The target was a DUF192 domain-containing protein from Alphaproteobacteria, possibly a single domain of it.

Target sequence: MALLIALMLPLEARALAVRQLEIETKTGPRHFTVEIADTDATRAYGLMQRTELPADRGMLFDFIEPQPVAFWMKDTLIPLDMLFIDKRGLILRIHKQAVPESETPIPSGFPVRAVLEIGGGQSDRQGIAVGDRVRDPIFPAP

Starting antibody Fv, numbered sequentially along each chain: VH: QVQLQQSGAELVRPGTSVKISCKASGYTFTNNYMGWVKQRPGHGLEWIGDILPKNGKTNYNEKFKGKATLTADTSSSTAYMQLSSLTSEDSAVYFCATRIGRADYWGQGTTLTVSS VL: DIQMTQSSSSFSVSLGDRTTITCKASEDILDSLAWFQQKPGNAPRLLISGATELQTGVPSRFSGSGSGKDYTLSITSLQTEDVATYYCQQRFIRPPTFGGGTKLEIK

Computed backbone of the complex, before any changes:
């Protein structure tokens, strides 16, 4: 019994939680299905080795406590847009078309509660802009 | 207009090596992975590996380590795949391919025949 | 590596009919699934990416569906130009892997 339970636990620990979130834009809401990275290990690994990120998919990096962060594209194979989000759920900076494999750090420049990574170019295609509000359980209601 | 133009068909003897080229145009060659795919009748499509021309970083399917060597020349916007120690199992059509945004672009294919 | 299985290697359908081609992944690929069409002598042509996202220039009679491990390509109102071999590919994580292909023939 104990050995079988241990074998099941490692398999389940590999999968990240997935949930829906919404971005309120000037032209209406946008919906994303996001993987949640909320531990040091999952945040450090991020979207490494992914060969595709579908248009309505992303990864929400939840830092739990607002803090300044820096992101990079090491071992990241696809271009990404990085949305830097404060504790209120407001997007304060968008870094567009981050270059695959670049090890140049991209600092937030301010404390962030979360960063949302989506496919490169998706912020423009979806009309997502600085000042837009992200709706997710980690952010307070307005 | 994105275009990938591959070198012509090759007929070679077992035990030799061959180098297939893929010349790219119409996009930023350095910032996009170039992948290579093998196709044999009855064996479908197999990803061989890819290379990022900007820094030469390569990734290989474990099945092709030691068989394939990927390189890129940024000055000519050309990717290369060398296949070594050729056997009849290497007879196939080989494609280069890249993805730009949400679109795929594929070369026309290069037929390799390894004949004793 | 993630294995992709297309259970049918070939089958025949009549013009104008609906047909479906299935593809199963060995683990959840979070909709990172592509469908290709290939005709003899040609490179594969991407039809659908992200499980459901139709590529520019691909006729609307093609559609994709599914999630998790199970995905389907549907072709409605089959045309003669749809005679081809169809491959799925997972694009979730390296190495990207292909299904074995399903050859579609007209009766």
């Amino acid at each position: 019994m104990a050995l079988l339970i241990a074998l099941m636990l490692p398999l389940e620990a590999r999968a990240l939680a997935v949930r829906q979130l919404e971005i309120e834009t000037k032209t209406g809401p946008r919906h994303f299905t996001v993987e949640i990275a909320d531990t040091d290990a999952t945040r450090a690994y991020g979207l490494m080795q992914r060969t595709e990120l579908p248009a309505d998919r992303g990864m929400l990096f939840d830092f739990i406590e607002p803090q300044p962060v820096a992101f990079w594209m090491k071992d990241t194979l696809i271009p990404l847009d990085m949305l830097f989000i404060d504790k209120r759920g407001l997007i304060l900076r968008i870094h567009k078309q981050a270059v695959p494999e670049s090890e140049t750090p991209i600092p937030s420049g301010f404390p962030v509660r979360a960063v949302l990574e989506i496919g490169g170019g998706q912020s423009d295609r979806q009309g997502i802009a600085v000042g837009d509000r992200v709706r997710d359980p980690i952010f307070p209601a307005p | 207009q994105v275009q990938l133009q591959q070198s012509g068909a090759e007929l070679v003897r077992p035990g030799t090596s061959v180098k297939i080229s893929c010349k790219a145009s119409g996009y930023t060659f350095t910032n996009n992975y170039m992948g290579w795919v093998k196709q044999r009748p009855g064996h479908g499509l197999e990803w061989i590996g890819d290379i990022l021309p900007k820094n030469g970083k390569t990734n290989y399917n474990e099945k092709f380590k030691g068989k394939a060597t990927l390189t890129a020349d940024t000055s000519s916007s050309t990717a290369y795949m060398q296949l070594s120690s050729l056997t009849s199992e290497d007879s196939a059509v080989y494609f280069c391919a890249t993805r730009i945004g949400r679109a795929d672009y594929w070369g026309q294919g290069t037929t390799l025949t390894v004949s004793s | 590596d993630i294995q992709m299985t297309q259970s049918s290697s070939s089958f025949s359908v009549s013009l104008g009919d609906r047909t479906t081609i299935t593809c199963k992944a060995s683990e959840d690929i979070l909709d990172s699934l592509a469908w290709f069409q290939q005709k003899p002598g040609n490179a594969p042509r991407l039809l659908i990416s992200g499980a459901t996202e139709l590529q520019t220039g691909v006729p609307s009679r093609f559609s994709g569906s599914g999630s998790g491990k199970d995905y389907t390509l549907s072709i409605t109102s089959l045309q003669t130009e749809d005679v081809a071999t169809y491959y799925c590919q997972q694009r979730f994580i390296r190495p990207p892997t292909f299904g074995g292909g399903t050859k579609l023939e007209i009766k």

All structures and binding outcomes here were computed predictions, not measurements.

## Heavy-chain K54R, light-chain I93H

Heavy-chain K54R with light-chain I93H strengthened the modelled interaction over the starting design. In CDR-H2, K54 had only grazed target V99 and P100, whereas arginine hydrogen-bonded to the P100 backbone. In CDR-L3, I93 had brushed target Q49 and T51; histidine, a ring with polar nitrogens, packed against Q49 and hydrogen-bonded to Y45. Light-chain F92 lost a backbone hydrogen bond to target T51. Either mutation could have supplied the gain, and both were carried forward in the running best.

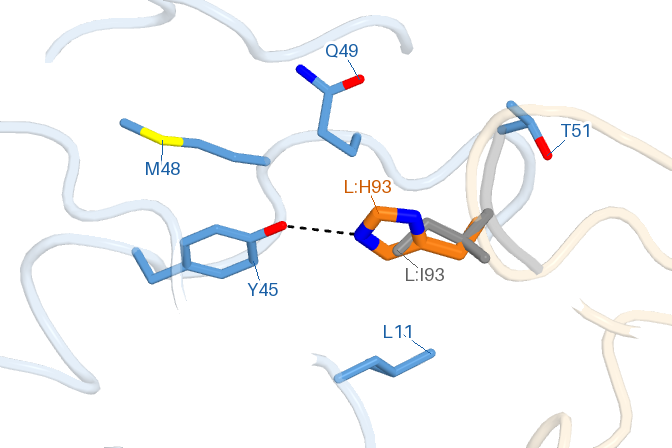
Light-chain I93H near target Y45, Q49 and T51, with the old side chain gray, the new one orange and target residues blue. In every panel, a dashed line is a polar contact in that particular model; the description keeps to bonds found in a majority of the models.

## Light-chain R91Y

Computed binding fell sharply with light-chain R91Y. This CDR-L3 arginine had lain against target E52 and made backbone hydrogen bonds with T51 and E52. The mutant could not be placed reliably on the target. A rigid, neutral ring probably suited the acidic E52 less well than a flexible, positive side chain.

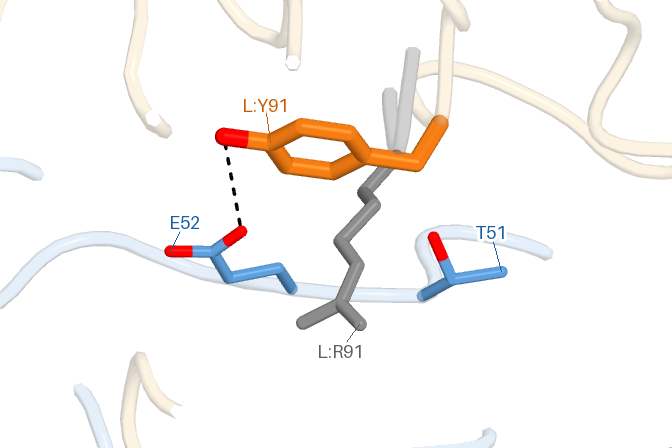
Light-chain R91Y with target T51 and E52.

## Heavy-chain R54K, light-chain R94N and P96Q

Combining heavy-chain R54K with light-chain R94N and P96Q left computed binding about level. Lysine gave up the hydrogen bond to target P100. In CDR-L3, N94 kept the backbone bond to target Q49 and added another hydrogen bond there, but lost arginine's packing on L77, which heavy-chain N59 now touched. Q96 sat more snugly against target T51 than proline had. Gains and losses may have cancelled, and the running best stood.

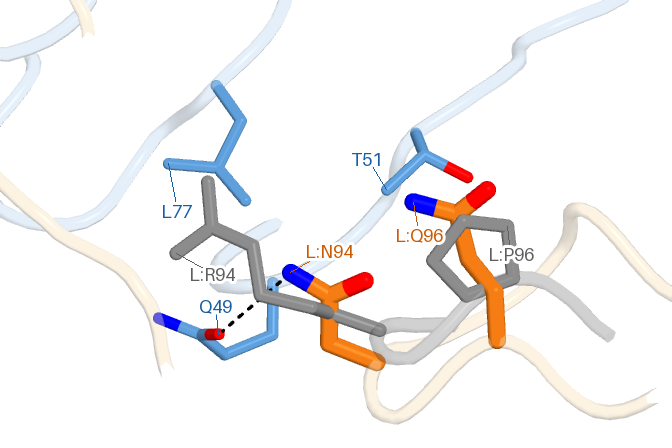
Light-chain R94N and P96Q with target Q49, T51 and L77.

## Light-chain D31L and S32L

The modelled interaction became much weaker with light-chain D31L and S32L, both in CDR-L1. D31 had formed a salt bridge with target R57, and S32 had just reached E52 and P54. No dependable binding position emerged for the mutant. Losing the charge pair or crowding a polar patch with leucines could each have been responsible.

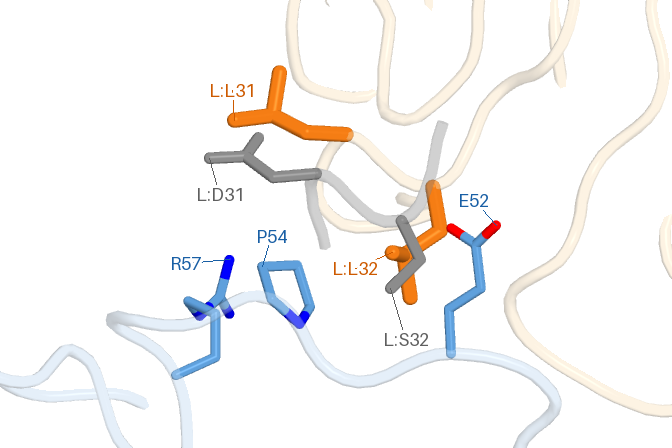
Light-chain D31L and S32L with target E52, P54 and R57.

## Light-chain L33I and G50D

Light-chain L33I plus G50D sent computed binding far down. L33 in CDR-L1 had hardly met target E52, while G50 in CDR-L2 had hydrogen-bonded to it through the backbone. The mutant's placement was uncertain. Aspartate may have brought unwelcome bulk and negative charge beside E52, although an effect of isoleucine could not be excluded.

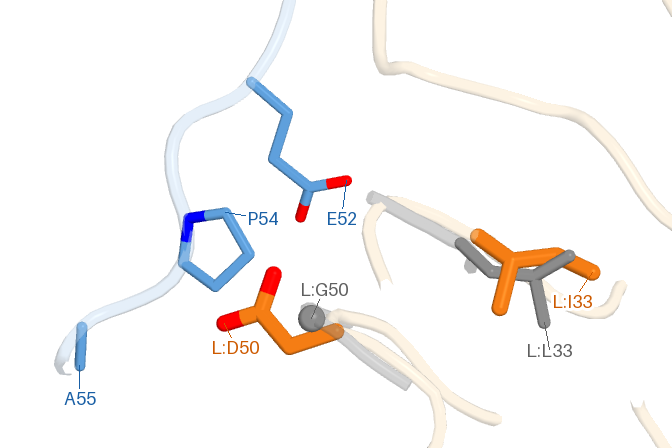
Light-chain L33I and G50D with target E52, P54 and A55.

## Light-chain E53S

Light-chain E53S made no appreciable difference to computed binding. The CDR-L2 glutamate had hydrogen-bonded to the backbone of target A55 while sitting near the like-charged D56. Serine made no consistent contact, so relief from repulsion perhaps offset the lost bond. The running best kept E53.

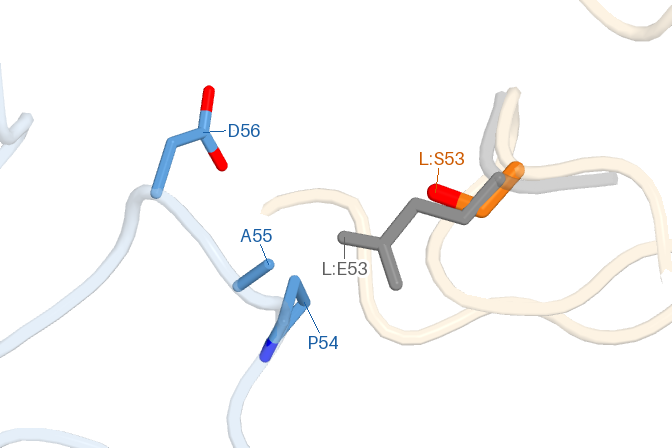
Light-chain E53S with target P54, A55 and D56.

## Heavy-chain Y33F

With heavy-chain Y33F, computed binding went up. The CDR-H1 tyrosine had packed against target L77 and E101 and hydrogen-bonded to E101; phenylalanine kept only the L77 contact. These losses did not explain the gain, though a ring without a hydroxyl may have been easier to bury beside leucine. This mutant became the running best.

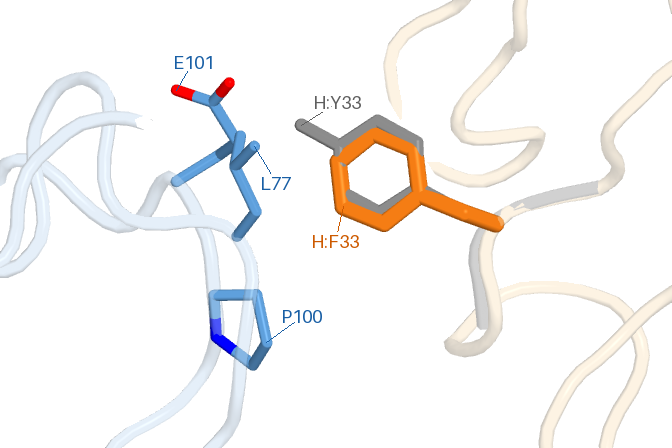
Heavy-chain Y33F with target L77, P100 and E101.

## Light-chain L30R and F92Y

Light-chain L30R together with F92Y weakened the modelled interaction. In CDR-L1, R30 packed on target E35 as leucine had and gained a hydrogen bond to the R14 backbone, but it also brought positive charge close to R57. In CDR-L3, Y92 lay against target R50 just as phenylalanine had. Repulsion from R57 was a plausible cause, but the tyrosine may have contributed.

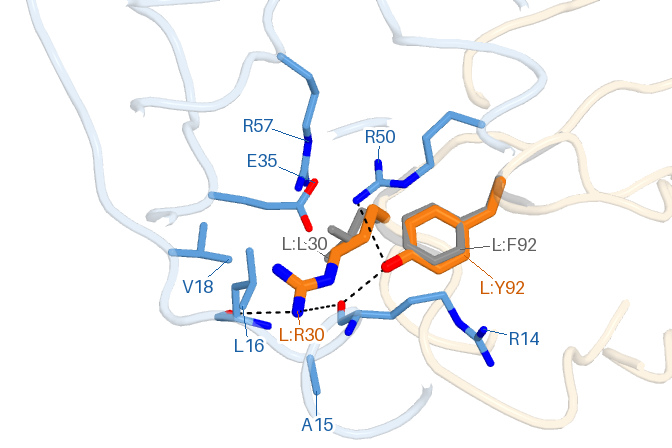
Light-chain L30R and F92Y with target R14, E35, R50 and R57.

## Heavy-chain F33L, light-chain F92Y and H93R

A large drop in computed binding followed heavy-chain F33L with light-chain F92Y and H93R. L33 still packed on target L77, and Y92 added a hydrogen bond to its contact with R50. R93, however, lost histidine's bond to target Y45 and its packing on Q49, merely skimming Q49, R50 and T51. That was the clearest loss of contact, but the mutations' separate effects were unresolved.

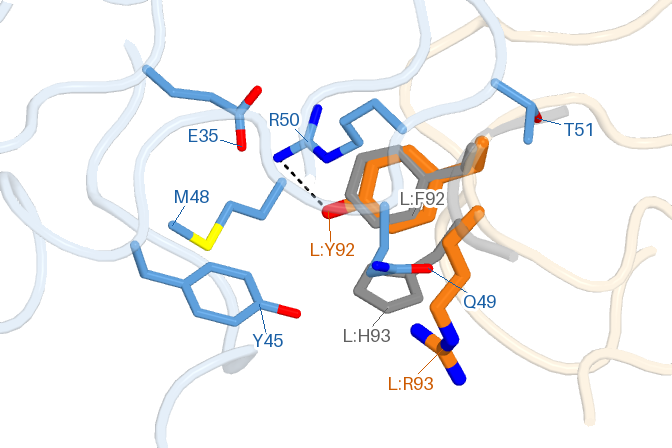
Light-chain F92Y and H93R with target Y45, Q49, R50 and T51.

## Heavy-chain N55Y

Heavy-chain N55Y left the modelled interaction far weaker. The CDR-H2 asparagine had scarcely reached target E101, and tyrosine packed against it, as did heavy-chain F33. Elsewhere, heavy-chain R54 lost its bond to target P100 and light-chain R91 lost a salt bridge with E52. In these surroundings, the larger ring may have shifted the antibody at the expense of other contacts.

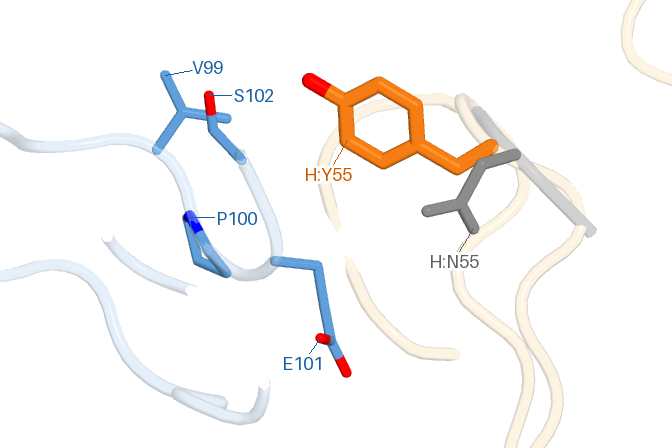
Heavy-chain N55Y with target V99, P100, E101 and S102.

## Heavy-chain F33V

Computed binding dropped steeply with heavy-chain F33V. Valine touched target P100 instead of L77. Heavy-chain N59 gained a hydrogen bond to target E101 and light-chain P96 packed on T51, without making up the loss. The short, branched side chain apparently could not replace a ring against L77.

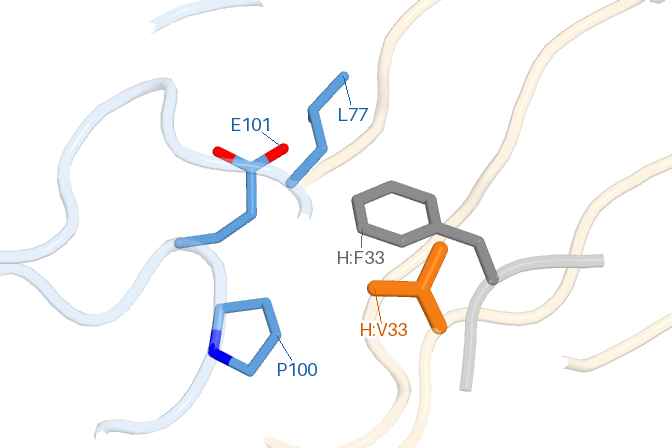
Heavy-chain F33V with target L77, P100 and E101.

## Light-chain R91D

Light-chain R91D greatly weakened the modelled interaction. In the running best, arginine had packed on target E52, formed a salt bridge with it and made backbone bonds to T51 and E52. The mutant had no trustworthy docking position. Aspartate would have set negative charge near E52, and this result, alongside R91Y, suggested a need for arginine's length and positive charge.

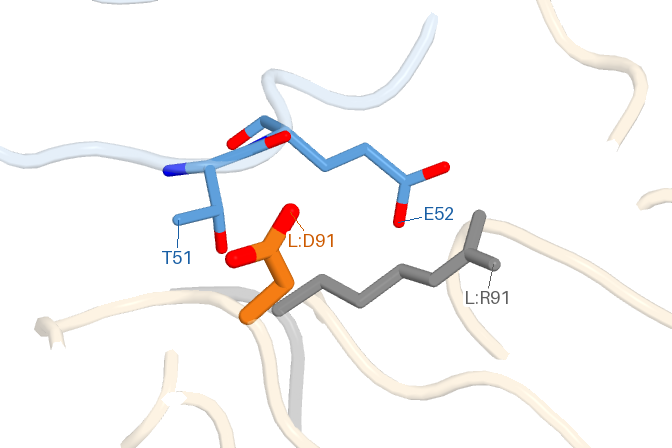
Light-chain R91D, overlaid on the earlier design's pose, with target T51 and E52.

## Light-chain L30F and D31G

Computed binding went down with light-chain L30F and D31G. F30 traded leucine's contact with target E35 for packing on V18 and R57 and a backbone hydrogen bond to R57. G31 lost the R57 salt bridge and only grazed P54 and R57. As in the mutant containing D31L, the missing aspartate was a likely cost, though neither tested it alone.

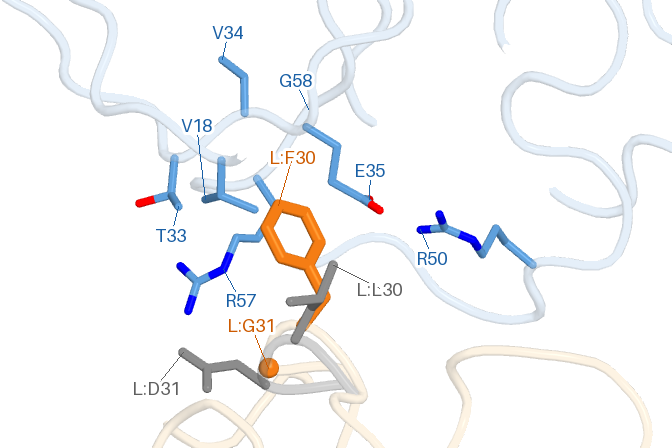
Light-chain L30F and D31G with target V18, E35 and R57.

## Light-chain F92T

The modelled interaction was much weaker with light-chain F92T. Threonine made a backbone hydrogen bond with target T51 but lost the ring's packing on R50. Light-chain S32 gained a bond to the target E52 backbone, while neighbouring H93 let go of Y45 and Q49. Phenylalanine probably both covered R50 and helped position CDR-L3.

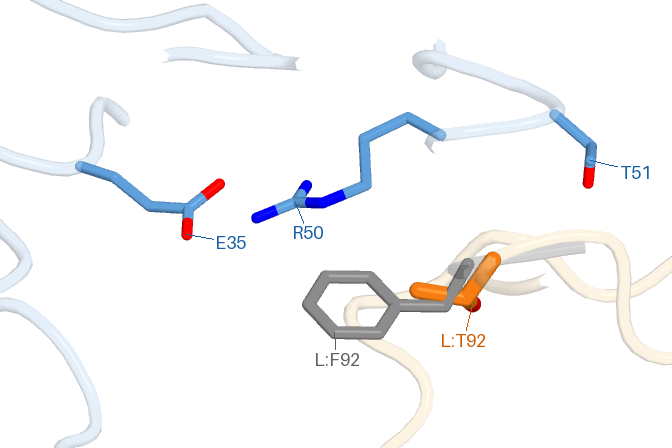
Light-chain F92T with target E35, R50 and T51.

## Heavy-chain L52T, N55Y and R102W

Heavy-chain L52T, N55Y and R102W together raised computed binding. In CDR-H3, R102 had sat near the like-charged target R125. Tryptophan removed that repulsion, spread its broad ring across target E52, P54, A55, G119 and Q122, and hydrogen-bonded to the L53 backbone. In CDR-H2, T52 kept leucine's contact with target E101, and Y55 packed on E101 and S102. Light-chain P96 settled against target T51, while heavy-chain R54 and light-chain E53 lost their bonds to P100 and A55.

Tryptophan made the most conspicuous new contacts, but was never tested alone. N55Y had been costly by itself, so either the smaller T52 made room for it or other gains outweighed it. All three mutations were kept.

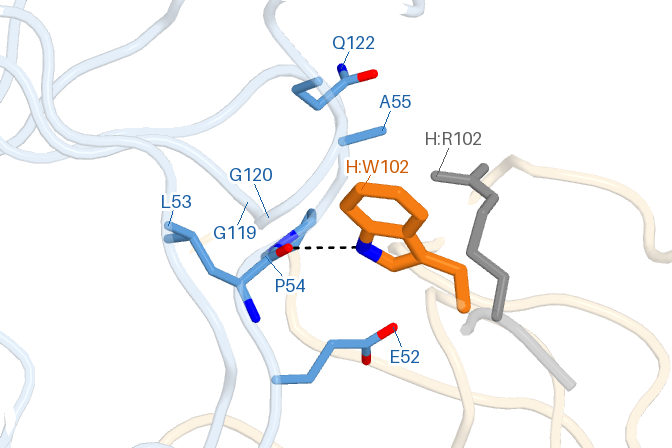
Heavy-chain R102W with target E52, L53, P54, A55, G119 and Q122.

## The overall best design

The best design carried heavy-chain Y33F, L52T, K54R, N55Y and R102W with light-chain I93H. Its computed binding was far above that of the start, and its interface was predicted with confidence.

Final sequence: VH: QVQLQQSGAELVRPGTSVKISCKASGYTFTNNFMGWVKQRPGHGLEWIGDITPRYGKTNYNEKFKGKATLTADTSSSTAYMQLSSLTSEDSAVYFCATRIGWADYWGQGTTLTVSS VL: DIQMTQSSSSFSVSLGDRTTITCKASEDILDSLAWFQQKPGNAPRLLISGATELQTGVPSRFSGSGSGKDYTLSITSLQTEDVATYYCQQRFHRPPTFGGGTKLEIK

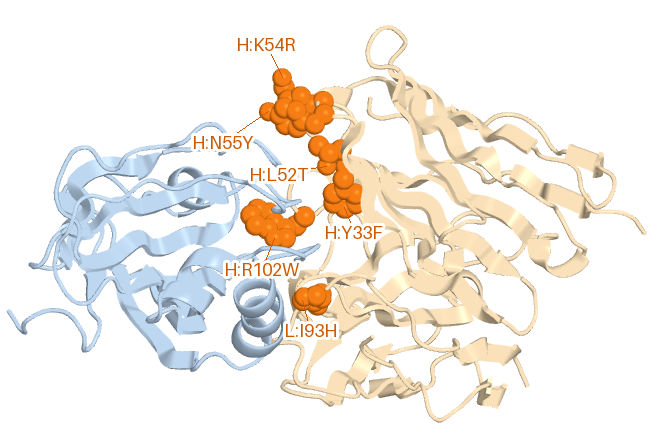
The final complex, with the target pale blue, the binder pale orange and side chains that differ from the start as orange spheres.

## What the target wanted

The predictions favored a close fit to the target's Q49–A55 loop. CDR-L3 held it through backbone hydrogen bonds, with a long, positive light-chain R91 against target E52 and an aromatic F92 against R50. Light-chain H93 against target Y45 and Q49, and heavy-chain W102 over P54 and its neighbours, also featured in the best design, though both arrived with other mutations.

Elsewhere, the predictions favored the nonpolar ring of heavy-chain F33 against target L77 and, less certainly, the acidic light-chain D31 opposite R57. Heavy-chain K57 paired with target D75 and E101, and heavy-chain R99 bonded to the T51 backbone, but neither was varied. Light-chain E53 appeared dispensable.

The predictions disfavored tyrosine or aspartate in place of light-chain R91, small side chains in place of heavy-chain F33 or light-chain F92, and heavy-chain N55Y alone. Combined mutants also cautioned against acid near target E52, positive charge near R57 and leucines at light-chain positions 31 and 32. Extra hydrogen bonds did not reliably improve computed binding; matching charges and keeping rings well packed were better guides.